Scientist: The target is a bacterial hemerythrin, with this sequence: MSMPLIEWTAELSVGIKSIDEQHKKLINMINALNDAMLTGGSNELLGKIFSGLAAYTQKHFAYEENMFAEFGYSDSQEHKRQHTELIAQVIELKERFIENPQGTISADLMLFLKRWLTNHILRTDKEYTEFLLSKGVK

The starting design is a 64-residue minibinder: LREAIRQLRQVIRDFDAIPRPTKEQRLHSVSRVKNVMMDYVDEIPADLMKFMLEAMRAINNAGQ

Backbone model:
Amino acid sequence: MSMPLIEWTAELSVGIKSIDEQHKKLINMINALNDAMLTGGSNELLGKIFSGLAAYTQKHFAYEENMFAEFGYSDSQEHKRQHTELIAQVIELKERFIENPQGTISADLMLFLKRWLTNHILRTDKEYTEFLLSKGVK
Amino acid sequence: LREAIRQLRQVIRDFDAIPRPTKEQRLHSVSRVKNVMMDYVDEIPADLMKFMLEAMRAINNAGQ
Repeated sequence: MSMPLIEWTAELSVGIKSIDEQHKKLINMINALNDAMLTGGSNELLGKIFSGLAAYTQKHFAYEENMFAEFGYSDSQEHKRQHTELIAQVIELKERFIENPQGTISADLMLFLKRWLTNHILRTDKEYTEFLLSKGVK
Repeated sequence: LREAIRQLRQVIRDFDAIPRPTKEQRLHSVSRVKNVMMDYVDEIPADLMKFMLEAMRAINNAGQ
């Protein structure tokens, strides 16, 4: 049985159902990219998964930022700055893949994407959990 | 969501009709599952996306 690149565990939960659901979708997209790479998937398939990952990342960060605005999270400016940096990183990787697919797809890329998402969840998104829960966010 | 499920069922039916699928046919069917997953990402709950990922793995391994 092959293990996924990123396995969902309770440690990754931020305690907010809607955000956990979106994090799981991001995990599934990264795992799909990894599986397609390992099985020799076409550049067209890899490119579509990568573009979907980039697009959903932007949607997910917008969702979080809208919650920050709705509930008045005071540290939202730093979180938003981190979102901007993470979006720039994934867009740059997508553009490099489009220009040079063989030179971009690697085990190092997949490790970067794994760390990119899990560090965001474990270190950044958990910072707002206590605040949002105190506001009654489910 | 109903349309995503309908399209997924069509992909599976088409693949099952291939008695000894080639590697290219397996990769094409995997691509079709992925397209449904990405086209409907907002409507599909994460558990169904996980099932679609598992289906892609099973299709890819059908010649093993």

How does it sit on the target?

Colleague: It is helical, but it has no reliable placement on the target. All the structures and effects we discuss are computed by a structure prediction model, not measured, and real binding may differ.

Scientist: The first step changes the binder's aspartate 39 to histidine, in helix 2. What happens?

Colleague: The mutation is predicted to be deleterious. It replaces a negative charge with a mostly neutral ring, but neither version docks convincingly, so contacts cannot explain the result.

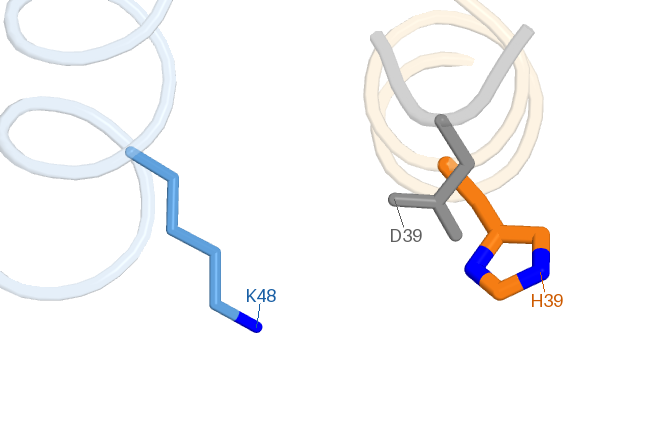
Aspartate 39 to histidine, with the old side chain in gray, the new one in orange and the target's Lys48 in blue. Dashes in these pictures mark polar contacts in a single prediction; the text follows the consensus of the predictions, so the two can differ.

Scientist: What about leucine 53 to tyrosine, in helix 3?

Colleague: Predicted binding is reduced. Tyrosine is bulkier and more polar than leucine, though with the placement still uncertain I cannot point to a clash.

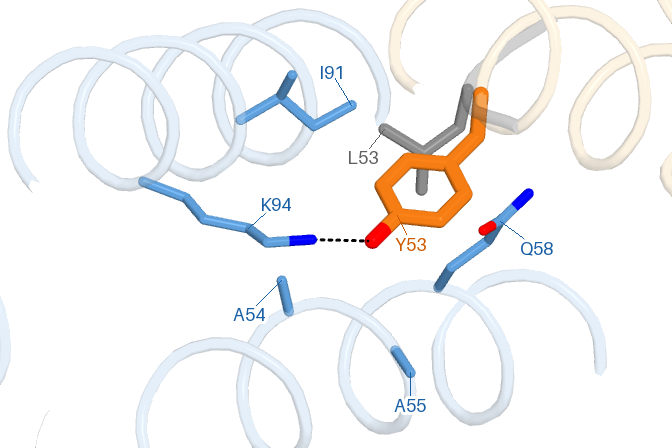
Leucine 53 to tyrosine, with the old binder laid onto the new pose near target residues including Ala55, Gln58 and Ile91.

Scientist: And leucine 53 to valine?

Colleague: The modelled interaction gets weaker here too, again without a dependable pose. Both a larger and a smaller residue do worse, which suggests that leucine's shape or its preference for helices matters.

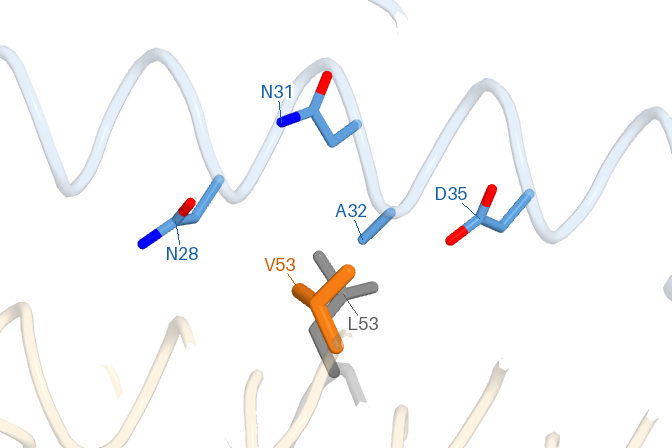
Leucine 53 to valine, with the target's Asn28, Asn31, Ala32 and Asp35.

Scientist: Next is methionine 38 to tyrosine, in helix 2.

Colleague: That is predicted to be deleterious. A rigid ring may be harder to accommodate than flexible methionine, but there is no trustworthy interface to check that against.

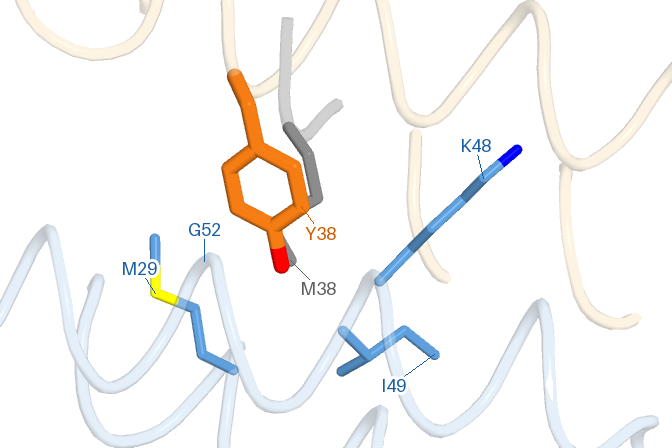
Methionine 38 to tyrosine, with the target's Met29, Lys48, Ile49 and Gly52.

Scientist: How does aspartate 39 to glutamate fare?

Colleague: Predicted binding is reduced, although the charge is kept and the side chain is only a little longer. Charge alone therefore seems not to explain the preference for aspartate. The docking remains unresolved.

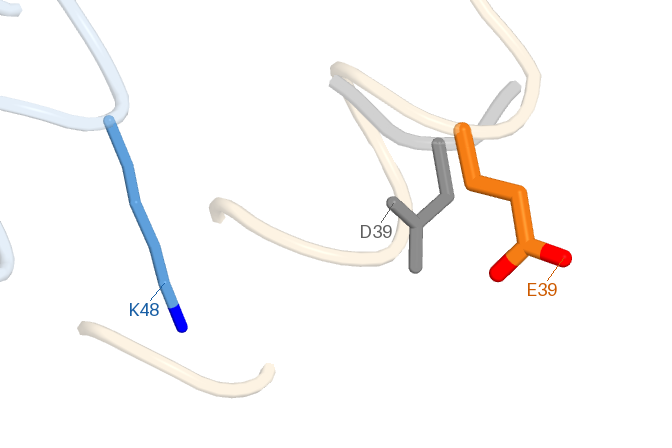
Aspartate 39 to glutamate, with the target's Lys48.

Scientist: And lysine 50 to tyrosine, in helix 3?

Colleague: It weakens the modelled interaction. A positive charge gives way to an aromatic ring, with no clear target partner for either. The starting design is still the parent, the design each new mutation is made on.

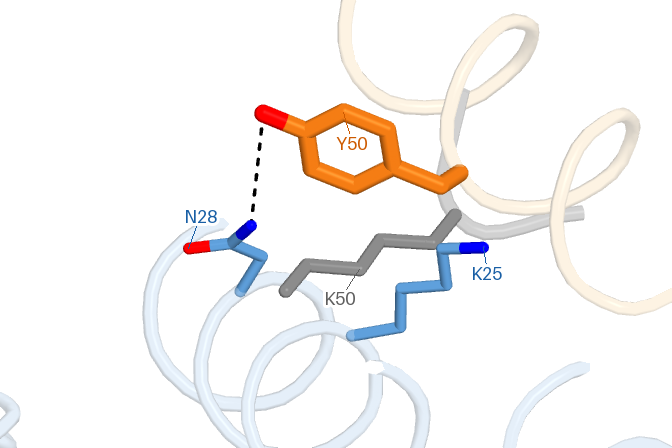
Lysine 50 to tyrosine, with the old binder laid onto the new pose near the target's Lys25 and Asn28.

Scientist: What does lysine 23 to arginine do, in helix 2?

Colleague: It is predicted to be beneficial, and this becomes the parent. The binder now takes a credible pose, in which Arg23 just grazes the target's Thr39. Arginine keeps the charge and offers more ways to hydrogen bond, but such a faint contact hardly explains the gain.

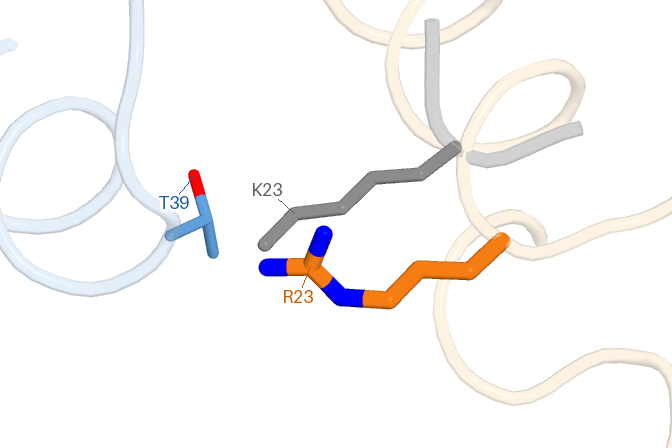
Lysine 23 to arginine, with the target's Thr39.

Scientist: On that parent, what about lysine 50 to glutamate?

Colleague: Predicted binding is sharply reduced. Lys50 only brushes the target's Asn28, yet with glutamate the binder loses its defined placement. Since tyrosine also does worse, the positive charge may matter beyond that light contact. Lys50 stays.

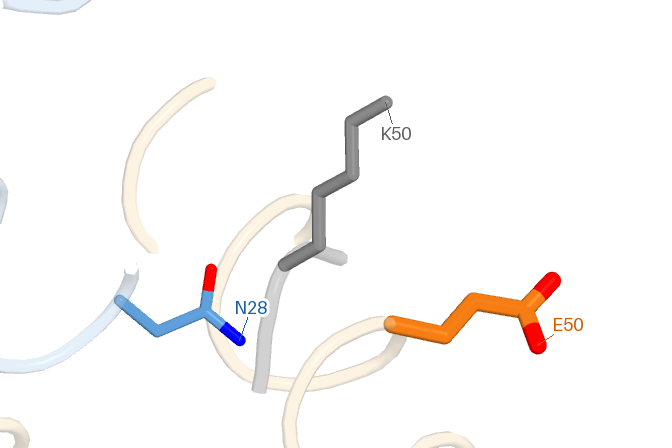
Lysine 50 to glutamate, with the variant laid onto the parent's pose beside the target's Asn28.

Scientist: The next step is asparagine 60 to histidine, in helix 3.

Colleague: That is predicted to be neutral. Asn60 only just reaches the target's Thr39, whereas the histidine ring rests against it. The closer contact brings no evident advantage, so the parent is kept.

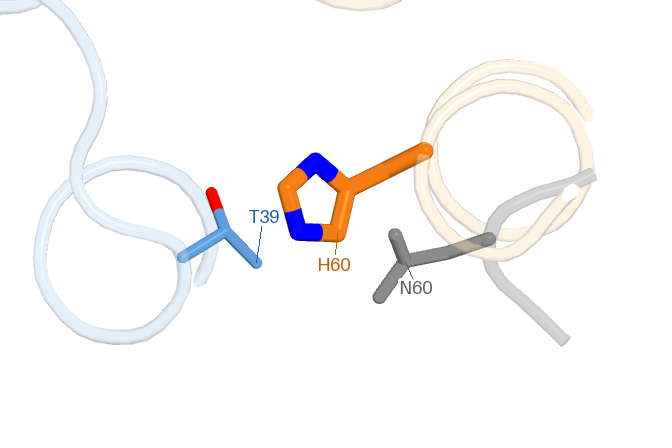
Asparagine 60 to histidine, with the target's Thr39.

Scientist: And lysine 34 to leucine, in helix 2?

Colleague: The modelled interaction gets much stronger, making this the new parent. Lys34 lies against the target's Ala36, Leu45 and Ile49, while Leu34 lies against its Lys48 in a shifted pose. The binder's Arg23 gains a salt bridge to the target's Glu44, its Ser31 a hydrogen bond to Lys48, and its Val41 packing against Lys59. In exchange, the binder's Asn35 loses its hydrogen bond to Lys48, and its Met38 leaves Lys48 and Ile49. Removing a positive charge near the target's Lys48 plausibly allows this rearrangement.

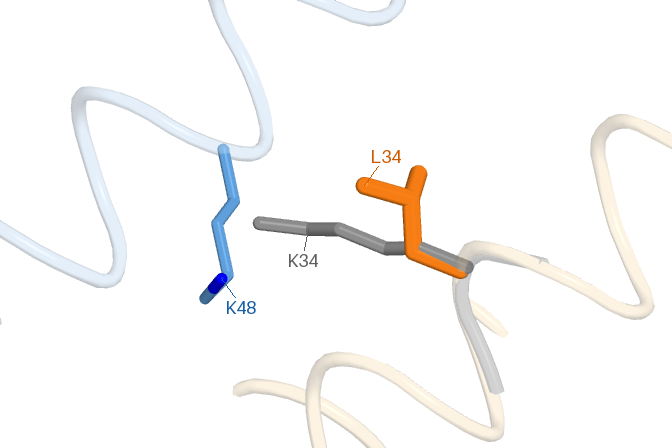
Lysine 34 to leucine, with the old binder laid onto the new pose beside the target's Lys48.

Scientist: What follows from asparagine 60 to leucine?

Colleague: Predicted binding is reduced. In the current parent, Asn60 hydrogen bonds to the target's Ser42 and rests on its Leu45. Leucine's side chain cannot make that bond and meets the target's Thr39 instead. The pose shifts, breaking the links from Arg23 to Glu44 and from Ser31 to Lys48. The binder's Leu34 moves from Lys48 to the target's Leu45 and Ile49, and its Met38 returns to Lys48. A polar residue at position 60 may help hold the alignment, and Asn60 stays.

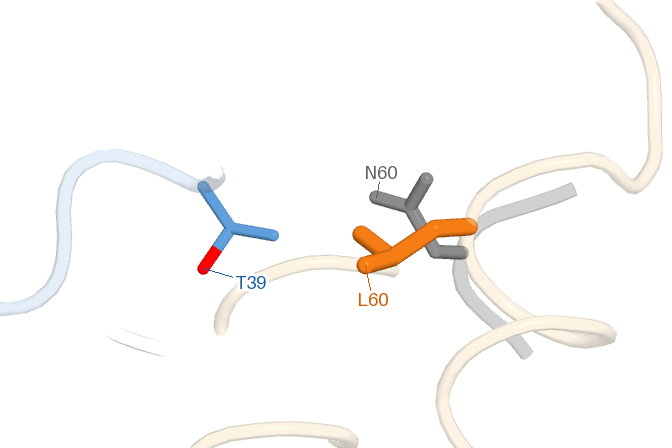
Asparagine 60 to leucine, with the old binder laid onto the new pose beside the target's Thr39.

Scientist: How about methionine 49 to tryptophan, in helix 3?

Colleague: It is predicted to be strongly deleterious. Met49 fits against the target's Lys25 and Met29, whereas tryptophan meets Asn28 and Met29, and the binder shifts. Again the Arg23 salt bridge and Ser31 hydrogen bond are lost. The binder's Leu34 trades Lys48 for Leu45 and Ile49, and its Met38 also reaches Ile49. The large ring probably does not fit the parent's pose, and the new hydrophobic contacts do not appear to compensate.

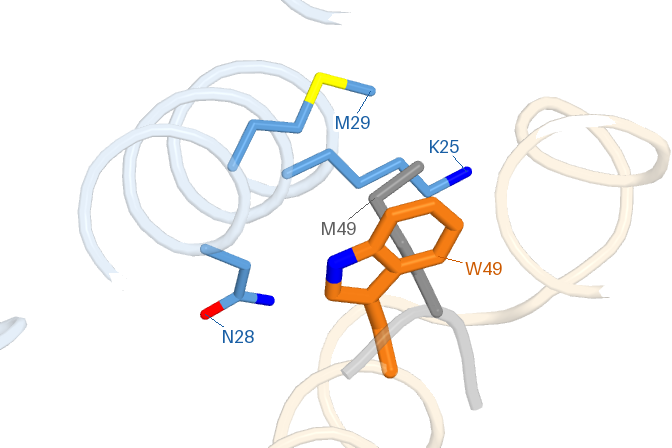
Methionine 49 to tryptophan, with the target's Lys25, Asn28 and Met29.

Scientist: And valine 41 to proline, in helix 2?

Colleague: The modelled interaction gets far weaker. Val41 nestles against the target's Tyr56 and Lys59, and its backbone hydrogen bonds to Lys25. With proline, no reliable pose remains. Proline lacks the amide hydrogen that helices use and restricts the backbone, so it may distort this stretch. The parent keeps valine.

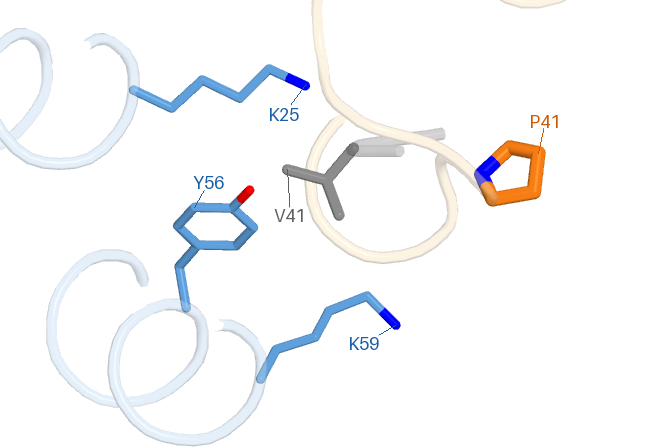
Valine 41 to proline, with the variant laid onto the parent's pose near the target's Lys25, Tyr56 and Lys59.

Scientist: Back at position 34, what does leucine 34 to aspartate do?

Colleague: Predicted binding is improved, and the mutation is carried forward. Like leucine, aspartate lies against the target's Lys48. No salt bridge appears, so the contacts alone do not explain the gain. Still, the results improve from positive lysine through neutral leucine to negative aspartate, which suggests a general electrostatic preference near Lys48.

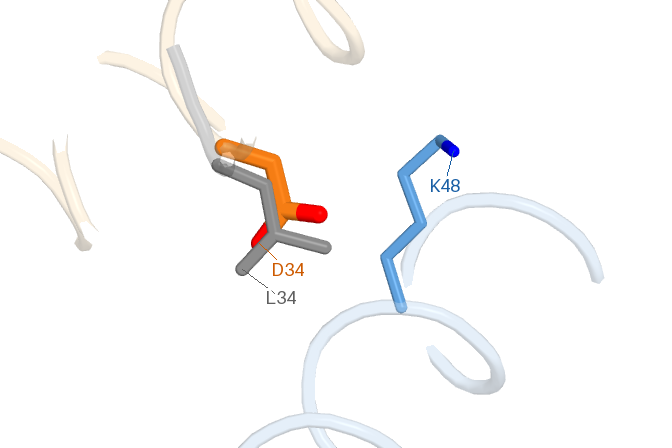
Leucine 34 to aspartate, with the target's Lys48.

Scientist: What about asparagine 60 to aspartate?

Colleague: Predicted binding is essentially unchanged. Aspartate, similar in shape, keeps the hydrogen bond to the target's Ser42 and the packing against Leu45, and also bonds to the Ser42 backbone. The cost of partly burying a charge may offset that addition. The parent retains Asn60.

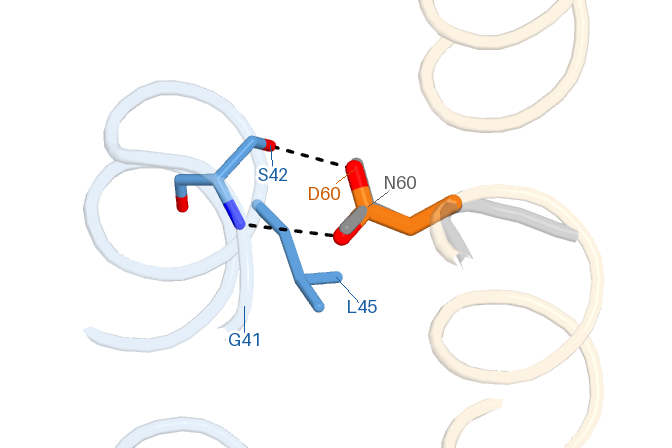
Asparagine 60 to aspartate, with the target's Gly41, Ser42 and Leu45.

Scientist: And valine 30 to tryptophan, in helix 2?

Colleague: That greatly reduces predicted binding. Val30 only skims the target's Leu45 and Lys48. With tryptophan, the binder adopts a different pose, with the ring against the target's Ile16, Met67 and Phe71. There may be too little room for it at the edge of the parent's interface, and valine is kept.

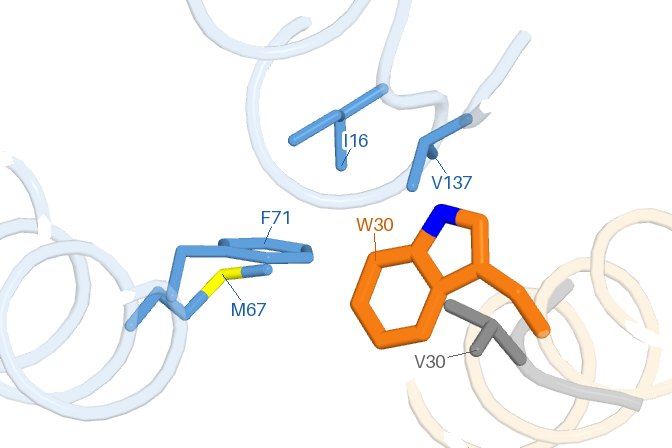
Valine 30 to tryptophan, with the old binder laid onto the new pose near the target's Ile16, Met67, Phe71 and Val137.

Scientist: How does serine 31 to aspartate fare, in the same helix?

Colleague: It is predicted to be neutral. Serine's hydrogen bond to the target's Lys48 gives way to a salt bridge and packing with the same residue. With the binder's Asp34 already nearby, another negative charge may add little. Ser31 stays.

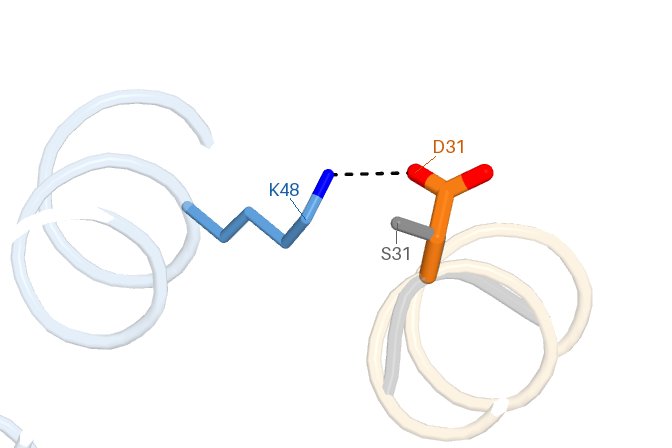
Serine 31 to aspartate, with the target's Lys48.

Scientist: Which design comes out best overall?

Colleague: The one carrying lysine 23 to arginine and lysine 34 to aspartate, the latter reached by way of leucine. Its predicted binding is greatly improved over the start, and its interface is modelled with confidence.

Its sequence is: LREAIRQLRQVIRDFDAIPRPTREQRLHSVSRVDNVMMDYVDEIPADLMKFMLEAMRAINNAGQ

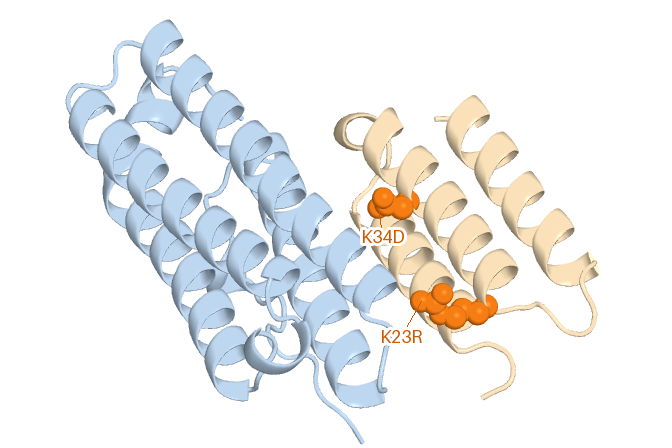
The final complex, with the target in pale blue, the binder in pale orange and the changed side chains, Arg23 and Asp34, as orange spheres.

Scientist: So what does this target want from a binder?

Colleague: The predictions favor hydrophobic packing flanked by matched polar groups. On binder helix 2, Arg23 pairs with the target's Glu44, against which Leu27 also rests. Ser31 and Asp34 suit the target's Lys48, and Asp42 pairs with its Lys59. Nonpolar Met38 covers the target's Met29 and Gly52, and Val41 its Tyr56 and Lys59.

The binder's backbone contributes too. Val41 and the loop residue Ile44 hydrogen bond to the target's Lys25, while small Ala46 bonds to its Glu21 and Asn28 and sits against Lys24.

Along binder helix 3, Met49 and Leu53 supply medium-sized hydrophobic side chains around the target's Met29, and Met56 and Arg57 lie against its Leu45. Position 60 favors asparagine or aspartate, which can hydrogen bond to the target's Ser42.

On the binder, the predictions argue against lysine at 34, tryptophan at 30 or 49, proline at 41 and leucine at 60. They also favor keeping Lys50 and, on less certain structural grounds, Met38, Asp39 and Leu53. Overall, they favor preserving this pose and its polar links over adding bulk or an extra local contact.